Engineer: The target is an anti-sigma factor antagonist from Betaproteobacteria, possibly a single domain of it, and the binder is a 72-residue minibinder.

Target sequence: MSFEHYSSDEQGARLVSLKGRIDSATASAFEQAVQDLFATPGARALLDFAAVDYISSAGLRVVLMAAKRAKQAQGRLLLCSLPQHVREVFEISGFLKIIDSVTDRNEGFRQLAA

Starting binder: MPRRRRLSERELEEAYEFVRRYGKRLGIRPEILEWAVELGWTLEEIKELIKRQSRRLRRAVERIEREMRRRR

What is the site like?

Analyst: It is mostly helical. The target offers nonpolar side chains such as L64, M65, F95 and I98, alongside the basic R61, K68, K71 and K97, the polar S93 and an acidic loop residue, D100. All the structures and outcomes here are computed, and none is confirmed by experiment.

Engineer: Each candidate is made from the running best and compared with it, beginning with the starting binder. What does the substitution W41I do?

Analyst: It ranks lower. W41, in a binder loop, rests against the target's A67 and K68, and with isoleucine the binder cannot be placed reliably. A short, branched side chain may be a poor replacement for a flat ring on that surface.

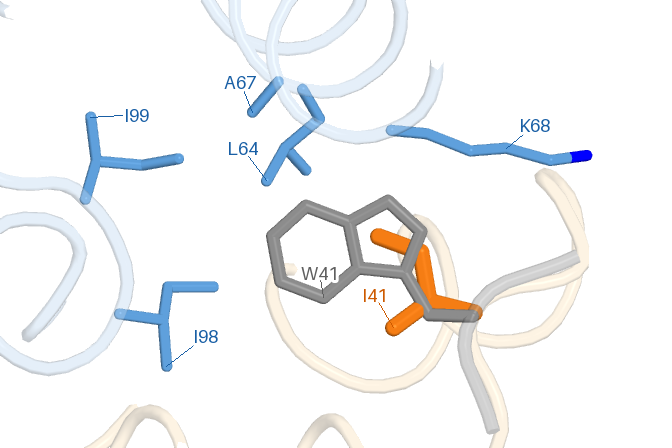
W41I is shown near target L64, A67 and K68, with the old side chain gray, the new one orange and target residues blue. Only one of the repeated predictions is pictured each time, with dashes for its possible hydrogen bonds; some don't hold up in repeat predictions, and the text doesn't count them.

Engineer: What about R52P, in the binder's third helix?

Analyst: Predicted affinity is lower. R52 forms a salt bridge with target D100, whereas proline makes no consistent contact with the target. Proline also lacks the backbone NH that a helix uses for hydrogen bonding, so the cost could come from the missing charge pair, a disturbed helix or both.

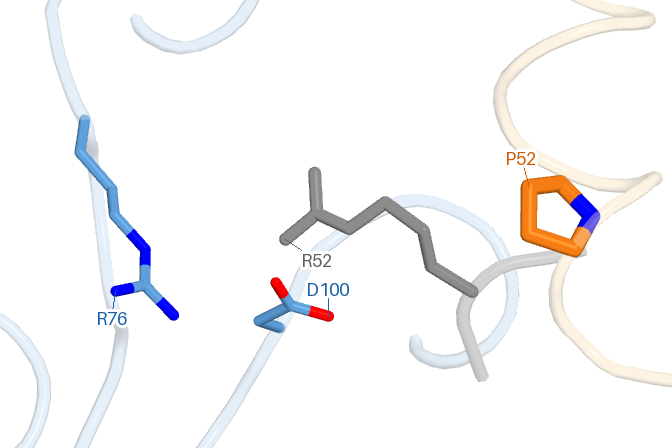
R52P is shown with target R76 and D100.

Engineer: How does E45Q fare in the same helix?

Analyst: It ranks about the same and is not carried forward. Glutamine still leans on target K71 but, being neutral, gives up the glutamate's salt bridge to target K68. Binder I32 also loses touch with target I98. Neither interaction seems essential in this setting.

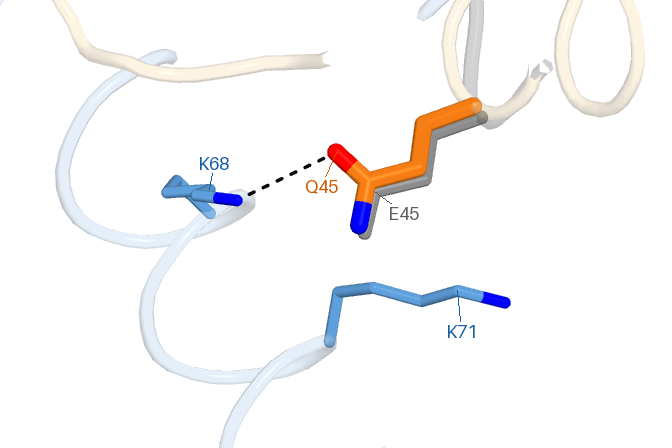
E45Q appears beside target K68 and K71.

Engineer: And I28P, in the loop between the binder's first and second helices?

Analyst: That candidate ranks far lower. I28 nestles against the target's G94 and K97, while the proline variant has no dependable predicted arrangement on the target. Proline offers less nonpolar reach and restricts the backbone, so it may spoil the way this loop meets the site.

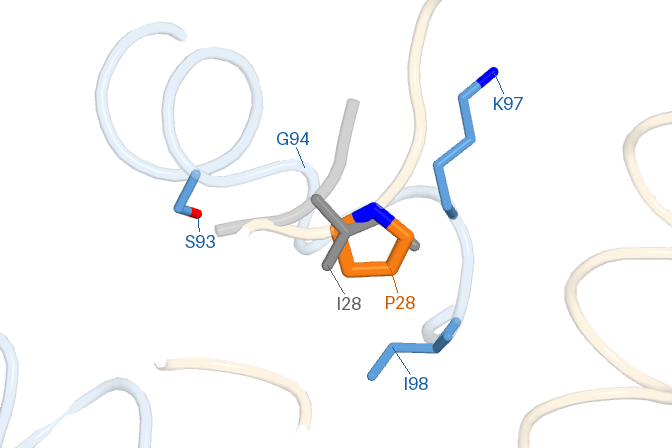
I28P is drawn with target S93, G94, K97 and I98.

Engineer: Back in the third helix, what comes of I50Y?

Analyst: Predicted affinity is far lower. Binder I50 makes a hydrophobic contact with target I98. With tyrosine the placement is too uncertain to read new contacts from, but a long ring ending in a hydroxyl may not fit the space that isoleucine fills.

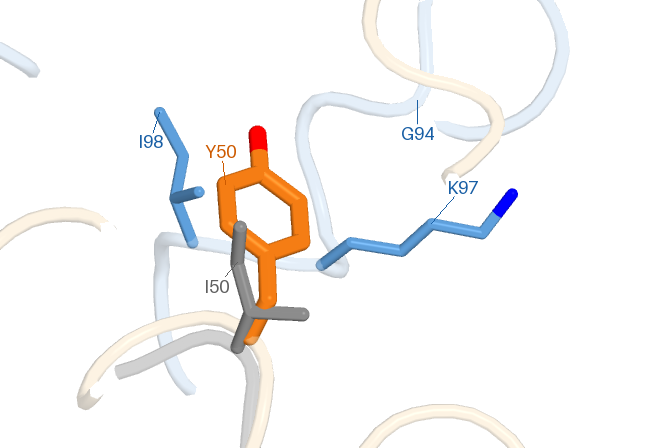
The I50Y variant is overlaid on the earlier design's pose, with target G94, K97 and I98.

Engineer: What happens with E48A, also in that helix?

Analyst: The ranking is essentially unchanged, and the running best keeps E48. Neither glutamate nor alanine holds a persistent contact with the target in this comparison, which may be why trimming the side chain matters so little.

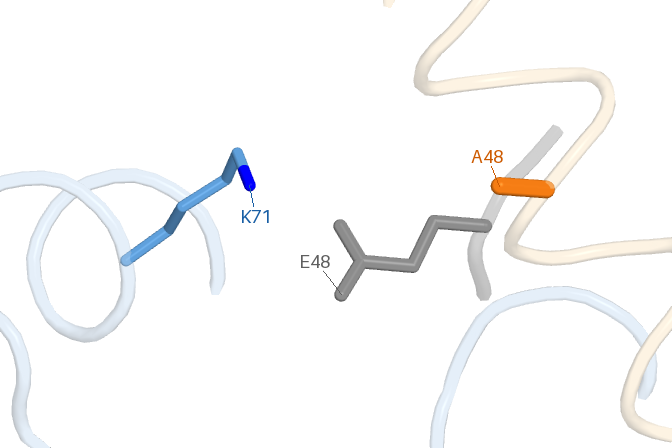
E48A is shown with target K71.

Engineer: How about I32Q, in the binder's second helix?

Analyst: It ranks far lower. I32 lies against the target's S93, F95 and I98, and the glutamine variant yields no trustworthy model of the complex. Burying an amide against the nonpolar F95 and I98 would probably strip it of water without supplying enough hydrogen bonds in return.

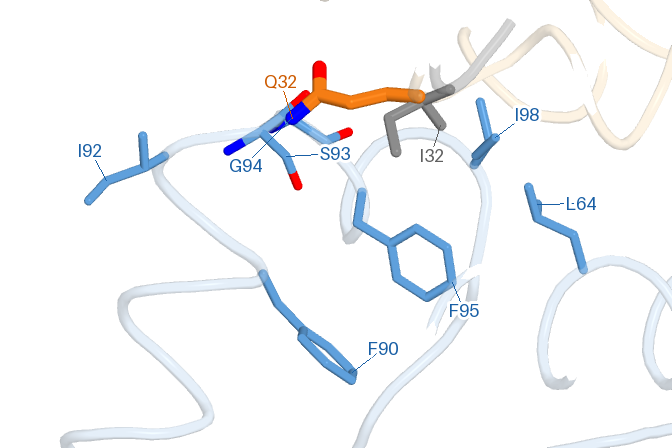
The I32Q variant is superimposed on the earlier design's pose, near target S93, F95 and I98.

Engineer: Where does Q53I, in the third helix, come out?

Analyst: Far lower than the running best. Binder Q53 sits against target K97 and hydrogen-bonds to target D100. With isoleucine, the binder's position becomes uncertain. That side chain cannot form the hydrogen bond, and its branch close to the backbone may also be awkward in this helix.

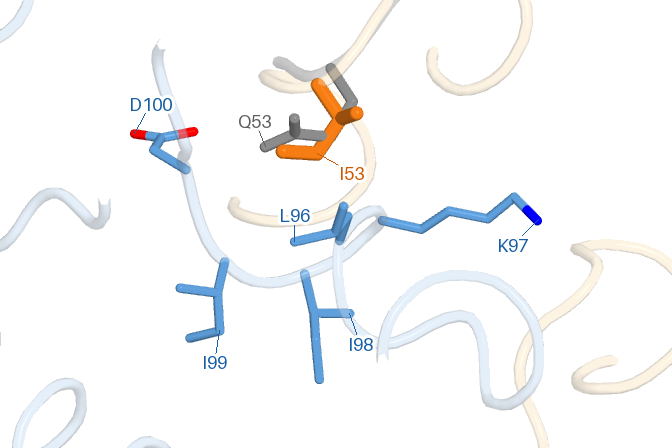
Q53I appears with the target stretch from L96 to D100.

Engineer: Returning to the binder's first loop, what does I28D give?

Analyst: A far lower predicted affinity. No reliable arrangement emerges to replace the one with isoleucine against target G94 and K97. One might expect aspartate to pair with that lysine, but the result suggests that nonpolar fit counts for more here than a nearby opposite charge.

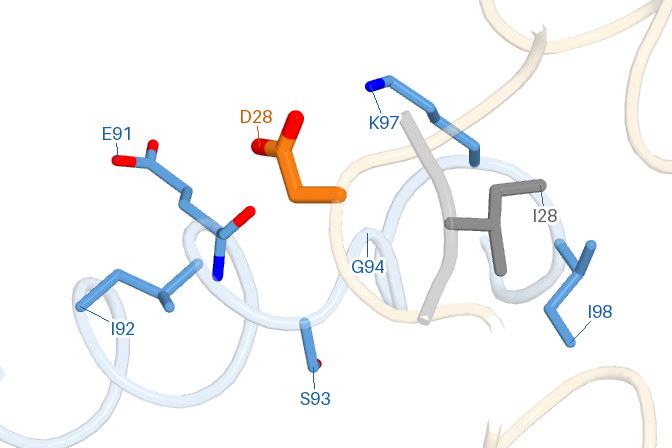
The I28D variant is laid over the earlier design's pose, with target G94, K97 and I98 among the residues drawn.

Engineer: And I28L at the same position?

Analyst: This candidate ranks lower. Leucine touches target G94 and K97 as isoleucine does, but binder L33 loses its contact with target I98. The two side chains differ only in where they branch, so exact shape at position 28 may help seat the neighbouring helix.

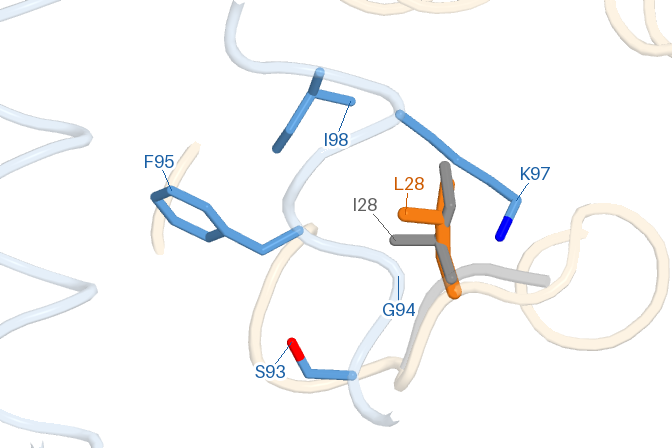
I28L is shown among target G94, F95, K97 and I98.

Engineer: What is the result for W41Q, in the loop after the second helix?

Analyst: It ranks far lower. The tryptophan ring that covers target A67 and K68 is gone, and the complex is no longer predicted with confidence. Glutamine does worse than isoleucine here, which suggests that polarity adds to the cost of losing the ring.

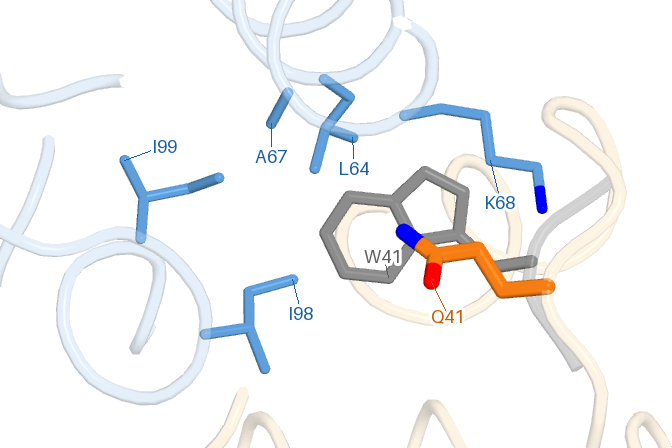
The W41Q variant is overlaid on the earlier design's pose, near target L64, A67 and K68.

Engineer: How does G27Y compare, in the first loop?

Analyst: Predicted affinity is about level, so glycine stays. Binder residue 27 hydrogen-bonds to target K97 through its backbone, and tyrosine preserves that bond, which may explain why so large a change is tolerated. Binder W35 also picks up a contact with target L60, without an evident benefit.

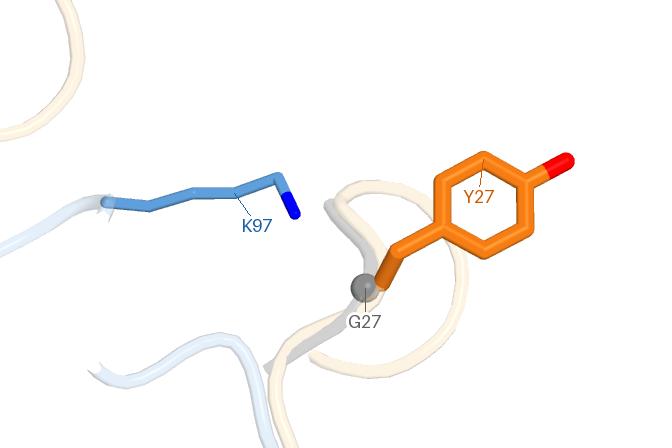
G27Y is drawn beside target K97.

Engineer: What about tyrosine one position along, I28Y?

Analyst: That ranks far lower. In place of isoleucine's fit against target G94 and K97, there is no credible placement of the binder, perhaps because the ring is too bulky. With proline, aspartate and even leucine also falling short, this position appears to select for both shape and nonpolar character.

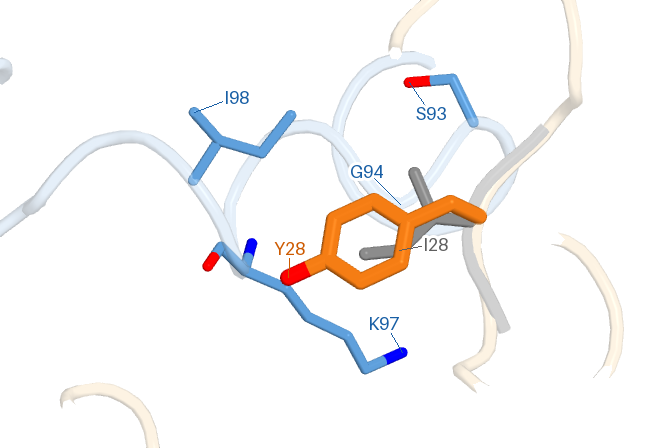
I28Y appears with target S93, G94, K97 and I98.

Engineer: And Q53L, in the third helix?

Analyst: Predicted affinity is lower. Leucine stays against target K97 but loses the hydrogen bond to target D100. Elsewhere, binder G27 loses its backbone bond to K97, and binder I28 and L33 part from target K97 and I98 respectively, although binder W35 gains target L60. Since both nonpolar replacements do worse, the glutamine's hydrogen bond may help hold this side of the interface in register.

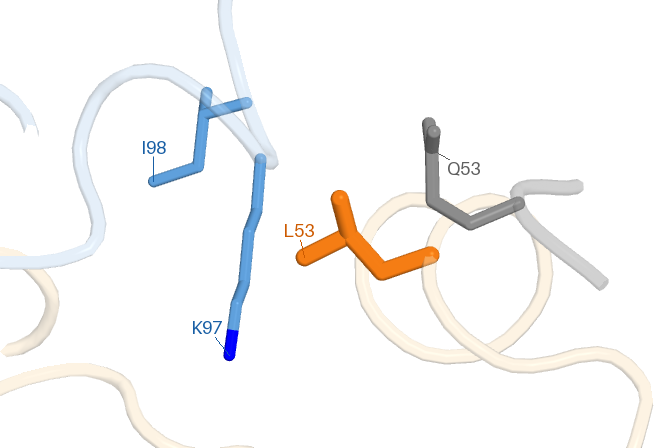
Q53L is shown with target K97 and I98, with the old binder superimposed on the new pose.

Engineer: What does R29N do, in the first loop?

Analyst: It ranks higher and becomes the running best. Like arginine, asparagine touches target S93 and makes a backbone-to-backbone hydrogen bond with it. Meanwhile binder I28 loses contact with target G94, and binder I32 with target I98, so the contacts do not explain the gain. Asparagine might suit the loop's conformation, or shedding a positive charge might help near a basic site, but both ideas are conjecture.

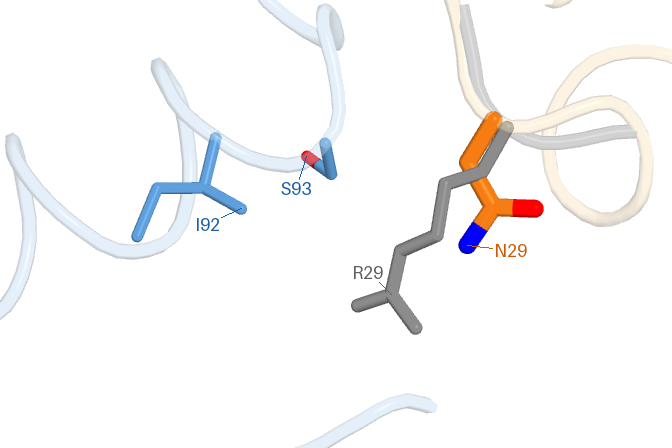
R29N is drawn with target I92 and S93.

Engineer: With R29N in place, how does W41F fare?

Analyst: Predicted affinity is higher, and the substitution is kept. In the R29N design, this loop's tryptophan meets target A67, K68 and K71. Phenylalanine retains A67 and K68 and exchanges K71 for the nonpolar L64. Given that isoleucine and glutamine rank lower in the starting binder, the position seems to favor an aromatic ring, with the smaller one perhaps settling better against the hydrophobic surface.

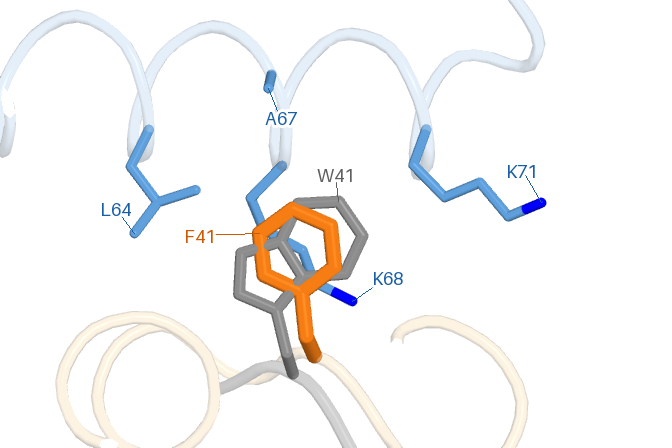
W41F is shown with target L64, A67, K68 and K71.

Engineer: Which design is best overall?

Analyst: The one carrying R29N and W41F. It ranks far higher than the start, and its interface is predicted with confidence.

Final binder: MPRRRRLSERELEEAYEFVRRYGKRLGINPEILEWAVELGFTLEEIKELIKRQSRRLRRAVERIEREMRRRR

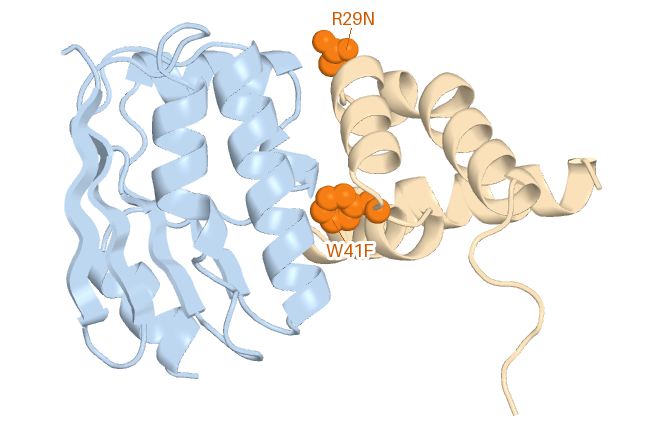
The whole final complex is shown with the target pale blue, the binder pale orange and the side chains changed by R29N and W41F as orange spheres.

Engineer: So what does this target want from a binder?

Analyst: The predictions favor closely fitted nonpolar side chains along the target stretch from S93 to I98. On the binder, that means isoleucine at 28 against K97, at 32 against S93 and F95, and at 50 against I98. They also favor a ring at binder position 41, preferably phenylalanine, over target L64, A67 and K68.

Among the binder's polar residues, they favor R52 and Q53 to engage target D100, and asparagine over arginine at 29, where the backbone bonds to target S93. Binder W35, E38 and L39 contact the target's S57 to M65 region, but no candidate tests them. Binder positions 27, 45 and 48 each tolerate the one substitution tried, though E48 forms a salt bridge with target K71 in the final model and may be less free there.

The predictions argue against proline at binder position 28 or 52, against glutamine at 32 or 41 and aspartate at 28, against tyrosine at 28 or 50, and against replacing the ring at 41 or the amide at 53 with an aliphatic side chain. Even leucine at 28 lowers predicted affinity, so a side chain there appears to need the matching shape as well as the matching chemistry.